# Tuning a minibinder against a periplasmic heavy metal sensor

The chemical problem here is how to cover a helical surface that mixes methionines and other greasy side chains with arginines. The greasy parts call for a close nonpolar fit, while the charged groups need water or a polar partner. The target is a periplasmic heavy metal sensor from a Betaproteobacteria bacterium, possibly just one domain of it.

Target sequence: MQVHQMRGGGMERGGMRMLRGLDLSEAQRDQIFKTFHDQAPAMRERMKAARAAHEELRKATTAPSFDGARVRQAADAVGKAQADAAYARAETMSRVLAVLTPEQRAKLEQRRAQGPRRGPRS

Starting 69-residue minibinder: DEELSDEEVREKLKELYEDAKEAYRKGDLDPKEKLEKAFGIYLFAIFNTDNAEIILEAQYYAIDLLDSD

Co-folded model of the target and the binder:
Amino acid sequence: MQVHQMRGGGMERGGMRMLRGLDLSEAQRDQIFKTFHDQAPAMRERMKAARAAHEELRKATTAPSFDGARVRQAADAVGKAQADAAYARAETMSRVLAVLTPEQRAKLEQRRAQGPRRGPRS
Amino acid sequence: DEELSDEEVREKLKELYEDAKEAYRKGDLDPKEKLEKAFGIYLFAIFNTDNAEIILEAQYYAIDLLDSD
């Protein structure tokens, strides 16, 4: 393990800041990395479908006349893309949490209990 | 540690994405570090917001970085 060799990682790990405060071991980092690596193909396909659905809805919405069947199909595709993303998020969060120790999970729960938004502070 | 609004999360995602692009351009990152930066953007989003559109944006950033390698 070369934590000191990772000295420049403070700034470069900005995207991992949420997890950096949890003192992840090298093994935990490798497990989380594998999760992303395994999910990347599905994430790519989901992204393509979401882009296509949103573009089709935009085209149907700006068409010279309203085509209800076209708009309905495009709207349904957008809804499916959002549902798929929500499912994928839940699966990814579950896998990441499973890698963590109970103490690390408690730190994350403390942060979440403070709320992701503003007032009221609950 | 700080609570972030959805707008603040979106701003942070853009900052992380631009920082990652600069780091990729400098060539300081090995392949594992590149993947960690891309995935880190997605992880930041899913742990800081429930907003599906912002999370999709983070996915776009992550995949774009991986494709730019």

All structures and outcomes here are computed, not measured. Mutations are always in the binder, and each round is compared with the current lead, initially the starting design.

## Round 1: L43Y/Q59D/Y60K

The way I see it, L43Y/Q59D/Y60K is a predicted loss for binding. Y43 reaches target M18, F36 and T92, and D59 forms a salt bridge with target R46. However, K60 gives up the tyrosine's contacts with target M47 and R51, and the binder moves, pulling its L35 and F39 off target F36. Lost nonpolar contact may outweigh the additions.

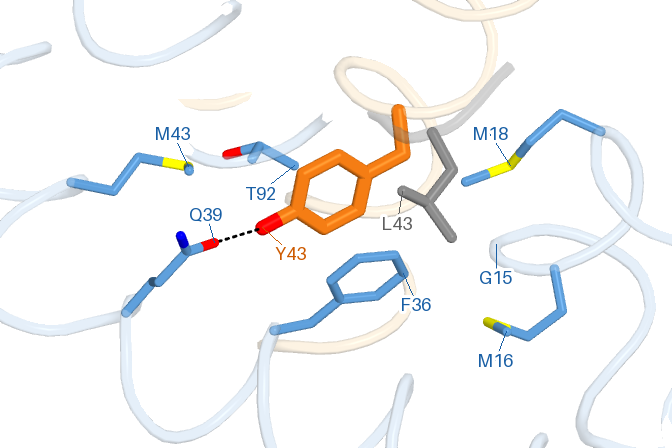
L43Y near target M18, F36, Q39 and T92, with the old side chain gray, the new one orange and target residues blue. Dashes in these pictures mark polar contacts in a single prediction; the text follows the consensus of the predictions, so the two can differ.

## Round 2: Y42E/D50I/L56A

In silico, Y42E/D50I/L56A should sharply lower affinity, and no reliable complex emerges. Binder Y42 lies against target M43 and T92 in the lead, so glutamate probably puts a charge where a ring fits. D50I also removes the salt-bridge partner of target R89, and L56A trims a peripheral contact. Any of them could contribute.

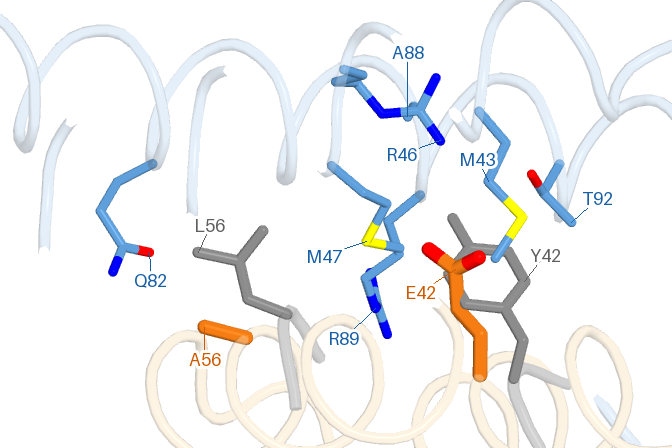
Y42E and L56A with target M43, R46, Q82 and T92.

## Round 3: I63V

The binder bearing I63V is predicted to stick about as well as the current lead. Despite some repositioning, valine touches the same target residues, M43, R44 and M47, so the extra carbon looks dispensable. The lead is unchanged.

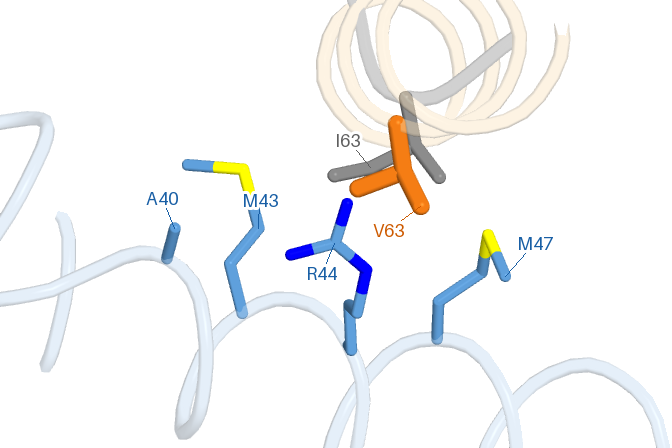
I63V with target M43, R44 and M47.

## Round 4: S5P

With S5P in place, the binder plausibly binds the same in the model. This loop serine only grazes target R118 and proline finds no lasting partner, so little is at stake.

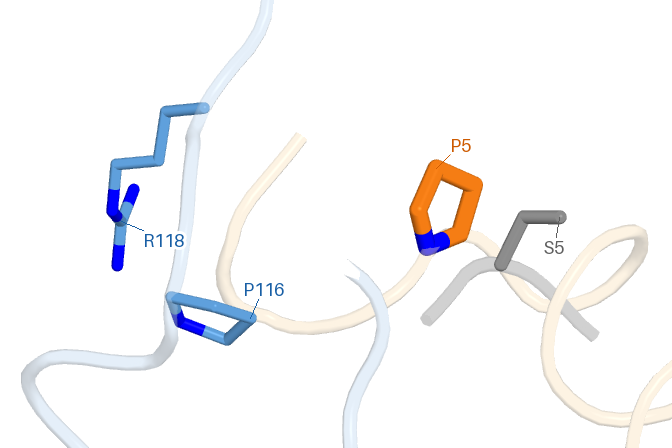
S5P near target P116 and R118.

## Round 5: L35F/F39Q/I63V

Set against the current lead, L35F/F39Q/I63V shows superior predicted binding and takes over. On binder helix 2, F35 keeps the contacts with target F33, F36 and H37 and adds A40. Q39 retains only target F36, while binder Y42 now reaches it too. The binder's D50 loses its salt bridge to target R89, evidently an affordable loss. Since I63V alone is neutral, I suspect the redistribution of bulk around target F36.

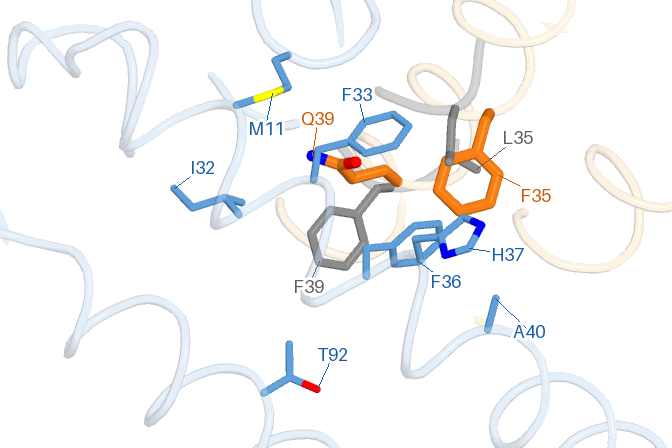
L35F and F39Q with target I32, F33, F36, H37 and A40.

## Round 6: E3A/I46V/Y60F

With E3A/I46V/Y60F, predicted binding goes up, and all three carry forward. V46 preserves the backbone hydrogen bond to target R89 and the contacts with T92 and M93. F60 adds target M47 to R51, a sensible setting for a nonpolar ring, while A3 keeps only target G115. Binder Y42 also gains a hydrogen bond to target T92. The credit can't be divided.

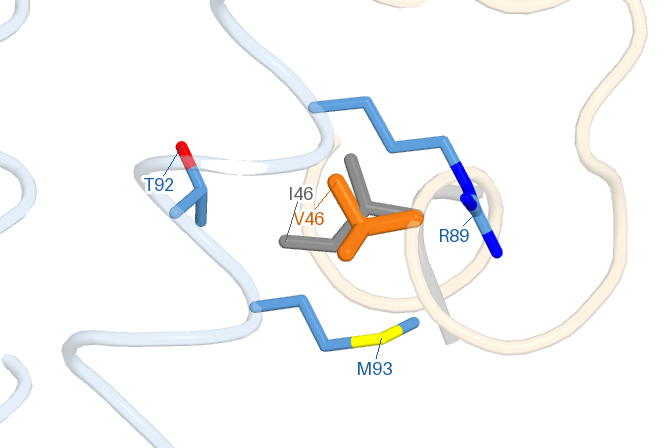
I46V with target R89, T92 and M93.

## Round 7: Q39Y/F44Q/D67N

I read Q39Y/F44Q/D67N as a loss for modelled binding. Y39 adds bulk without finding partners beyond target I32 and F36, and position 44 stays marginal. The clearest cost is at the end of binder helix 3, where neutral N67 cannot keep the salt bridge to target R44, though that mutation isn't isolated.

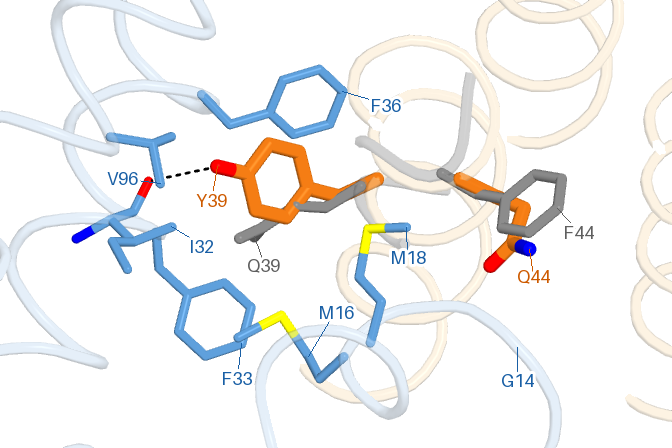
Q39Y and F44Q with target M18, I32 and F36.

## Round 8: V46H

By the calculation, V46H should lower affinity a great deal. Histidine still meets target R89 and T92, but loses M93 and the backbone hydrogen bond to R89. Both isoleucine and valine keep these, so I infer that a polar ring fits badly where a branched aliphatic side chain lets the backbone come close.

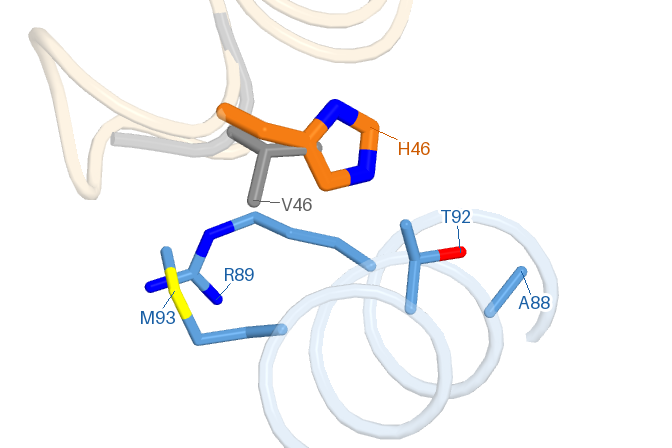
V46H with target R89, T92 and M93.

## Round 9: Q39A

The Q39A binder is expected to stick better and becomes the current lead. Alanine touches target F33 and F36, where glutamine touches I32 and F36. A small side chain probably lets helix 2 settle against these rings without burying an amide, which also fits the earlier phenylalanine and tyrosine results.

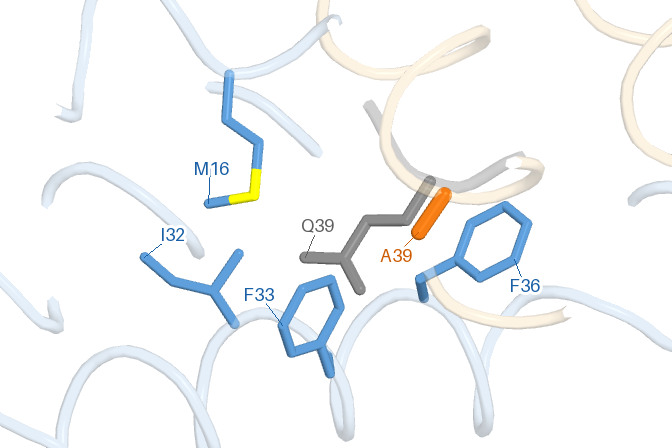
Q39A with target I32, F33 and F36.

## Round 10: D19N/F47I

Given D19N/F47I, the model suggests much the same binding, so the lead stays. Position 19 makes no persistent contact either way. I47 keeps target M93 and trades V96 for L19 and L108 as the binder readjusts. This greasy patch apparently accepts more than one nonpolar shape.

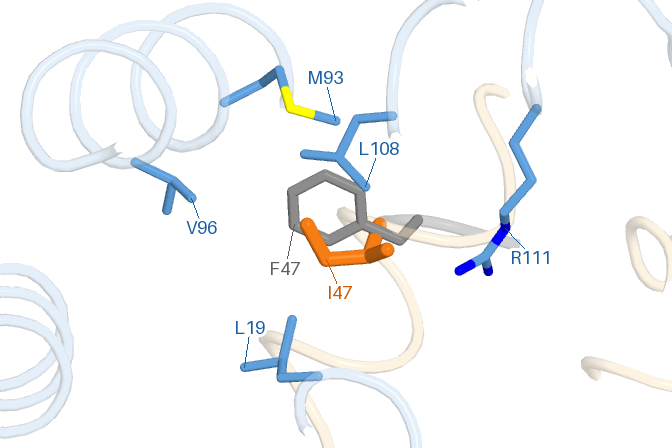
F47I with target L19, M93, V96 and L108.

## Round 11: F35N/L66I

Next to the current lead, F35N/L66I comes out inferior in predicted binding. I66 still touches target F36, but N35 only brushes F33 and F36 and loses H37. The likelier culprit is the small amide, which cannot cover that aromatic cluster as phenylalanine does.

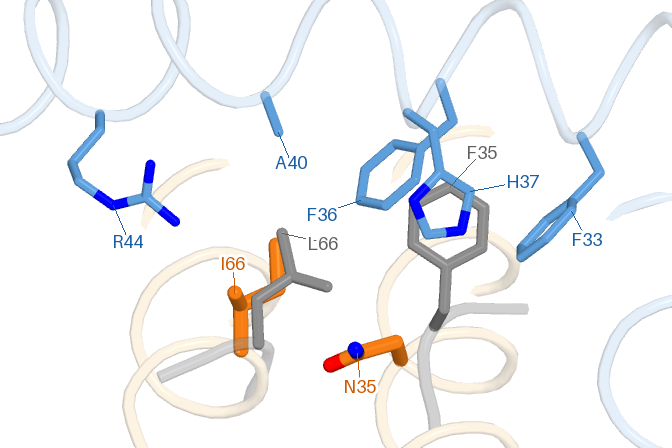
F35N and L66I with target F33, F36 and H37.

## Round 12: F47Y/F60M/D67N

Computed binding drops steeply with F47Y/F60M/D67N, leaving no trustworthy arrangement to inspect. Tyrosine could push a hydroxyl into the patch around target M93 and V96, methionine removes the ring beside target M47 and R51, and N67 removes the charge facing target R44. These are only candidate explanations.

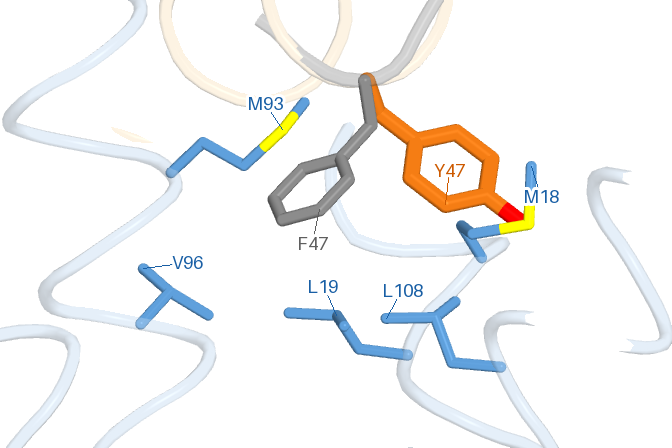
F47Y laid onto the earlier design's pose, with target M93, V96 and L108.

## Round 13: F47M/F60Y/V63N

To my eye, F47M/F60Y/V63N is a large predicted loss. M47 makes ample nonpolar contact, with target L19, M93, V96 and L108. But the binder shifts, Y60 loses target R51, and N63 keeps target M47 while losing M43 and R44. Tyrosine at 60 is present in earlier leads, so I mainly suspect the amide between the methionines.

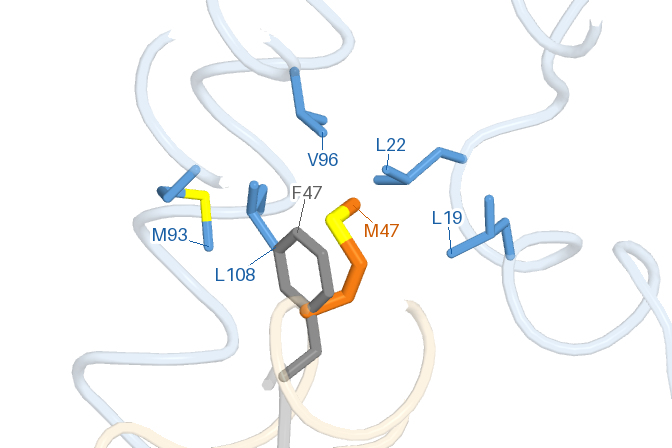
F47M with target L19, M93, V96 and L108.

## Round 14: E2A/E36R/E53K

In silico, E2A/E36R/E53K should leave affinity about where it is. A2 loses target P116, R36 still leans on target F33, and K53 touches target Q82 without the glutamate's hydrogen bond. Tolerance of both charge reversals suggests that these charges matter little.

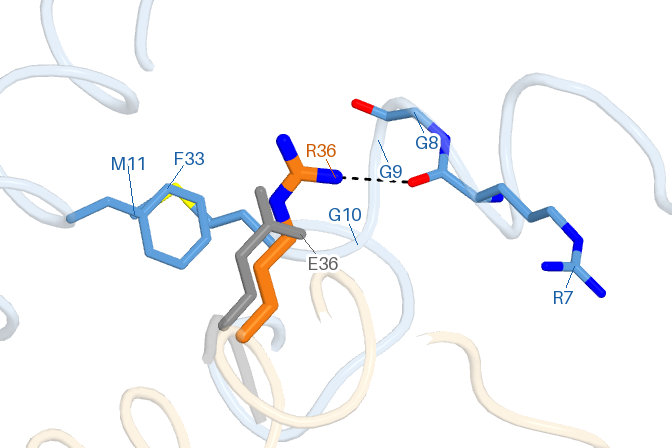
E36R with target M11 and F33.

## Round 15: D19E

The binder with D19E is predicted to hold on as well as the current lead. The longer acid on helix 1 just reaches target R13, apparently too lightly to matter.

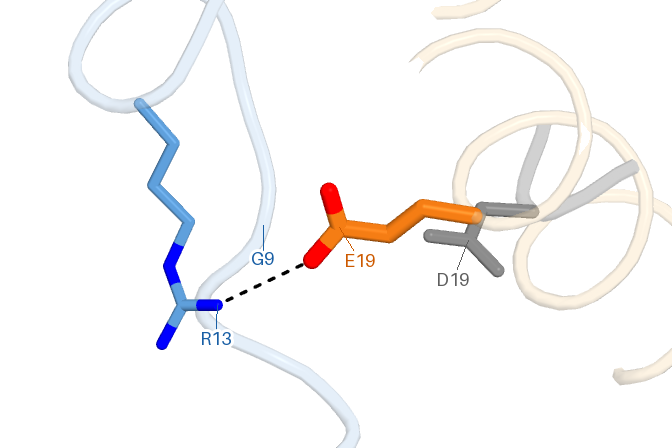
D19E near target G9 and R13.

## Round 16: E53N

With E53N, modelled binding is plausibly unchanged, and the lead stands. Asparagine keeps the hydrogen bond to target Q82, an interaction that needs no charge.

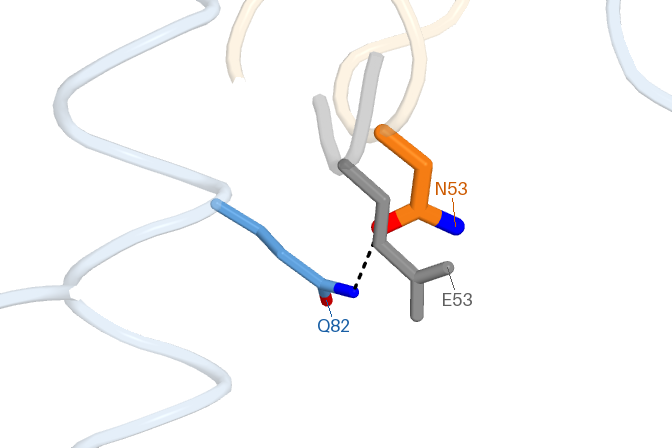
E53N with target Q82.

## Round 17: E2A/Y42K/L56V

Against the current lead, E2A/Y42K/L56V is far inferior in predicted binding and yields no dependable complex. E2A is tolerated in round 14, which points to the other mutations. In the lead, Y42 covers target F36, M43 and T92 and hydrogen bonds to T92, while L56 meets target A50, Q82 and A85. As in round 2, positions 42 and 56 change together, so their roles stay entangled.

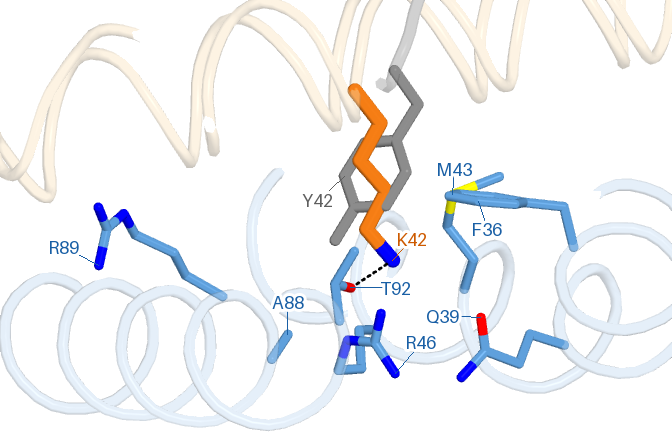
Y42K with target F36, M43 and T92.

## Round 18: E2F/Q59E

Predicted binding rises with E2F/Q59E, and both mutations are kept. E59 stays against target M43 and turns the hydrogen bond with target R46 into a salt bridge. F2 leaves target P116 and only skims R89, and binder Y42 loses its hydrogen bond to target T92. The salt bridge is the likelier benefit, though D59 also forms one in the unsuccessful round 1, where it loses M43 and comes with other mutations.

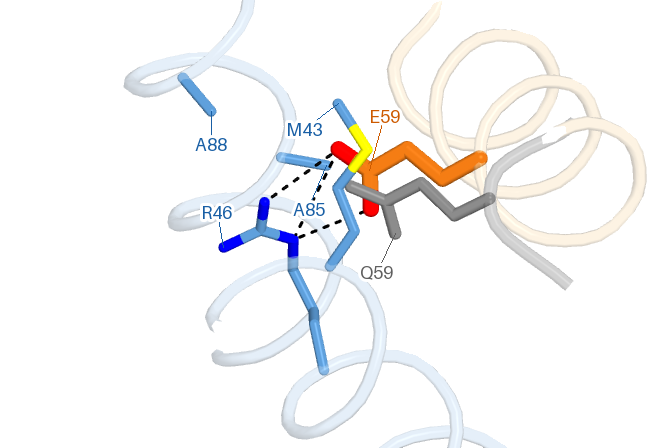
Q59E with target M43 and R46.

## What this target wants

The best design is the round 18 lead, carrying E2F/E3A/L35F/F39A/I46V/Q59E/Y60F/I63V. Its modelled interface is confident, and it is predicted to bind far better than the start.

Final sequence: DFALSDEEVREKLKELYEDAKEAYRKGDLDPKEKFEKAAGIYLFAVFNTDNAEIILEAEFYAVDLLDSD

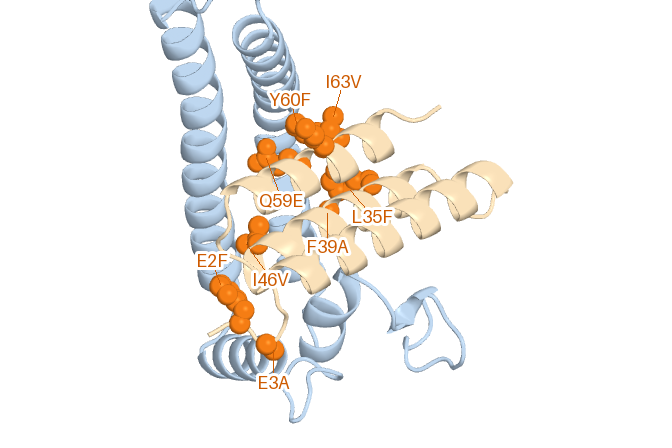
The whole final complex, with the target pale blue, the binder pale orange and side chains that differ from the start as orange spheres.

On binder helix 2, the predictions favor phenylalanine at 35 and a small alanine at 39 against target F33 and F36, with tyrosine at 42 spanning target F36, M43 and T92. Position 46 suits valine or isoleucine, with its backbone bonded to target R89. Position 47 suits phenylalanine or isoleucine near target M93.

On helix 3, they favor keeping leucine at 56 near target A85, a ring at 60 and valine or isoleucine at 63 by target M47, and acids at 59 and 67 facing target R46 and R44. Binder positions 5, 19, 36 and 53 look permissive.

The clearest thing to avoid is histidine at 46. On the evidence of combined mutations, the predictions also disfavor charge at 42 or 60, amides at 35, 63 or 67, bulk at 39, shortening 56 and tyrosine at 47.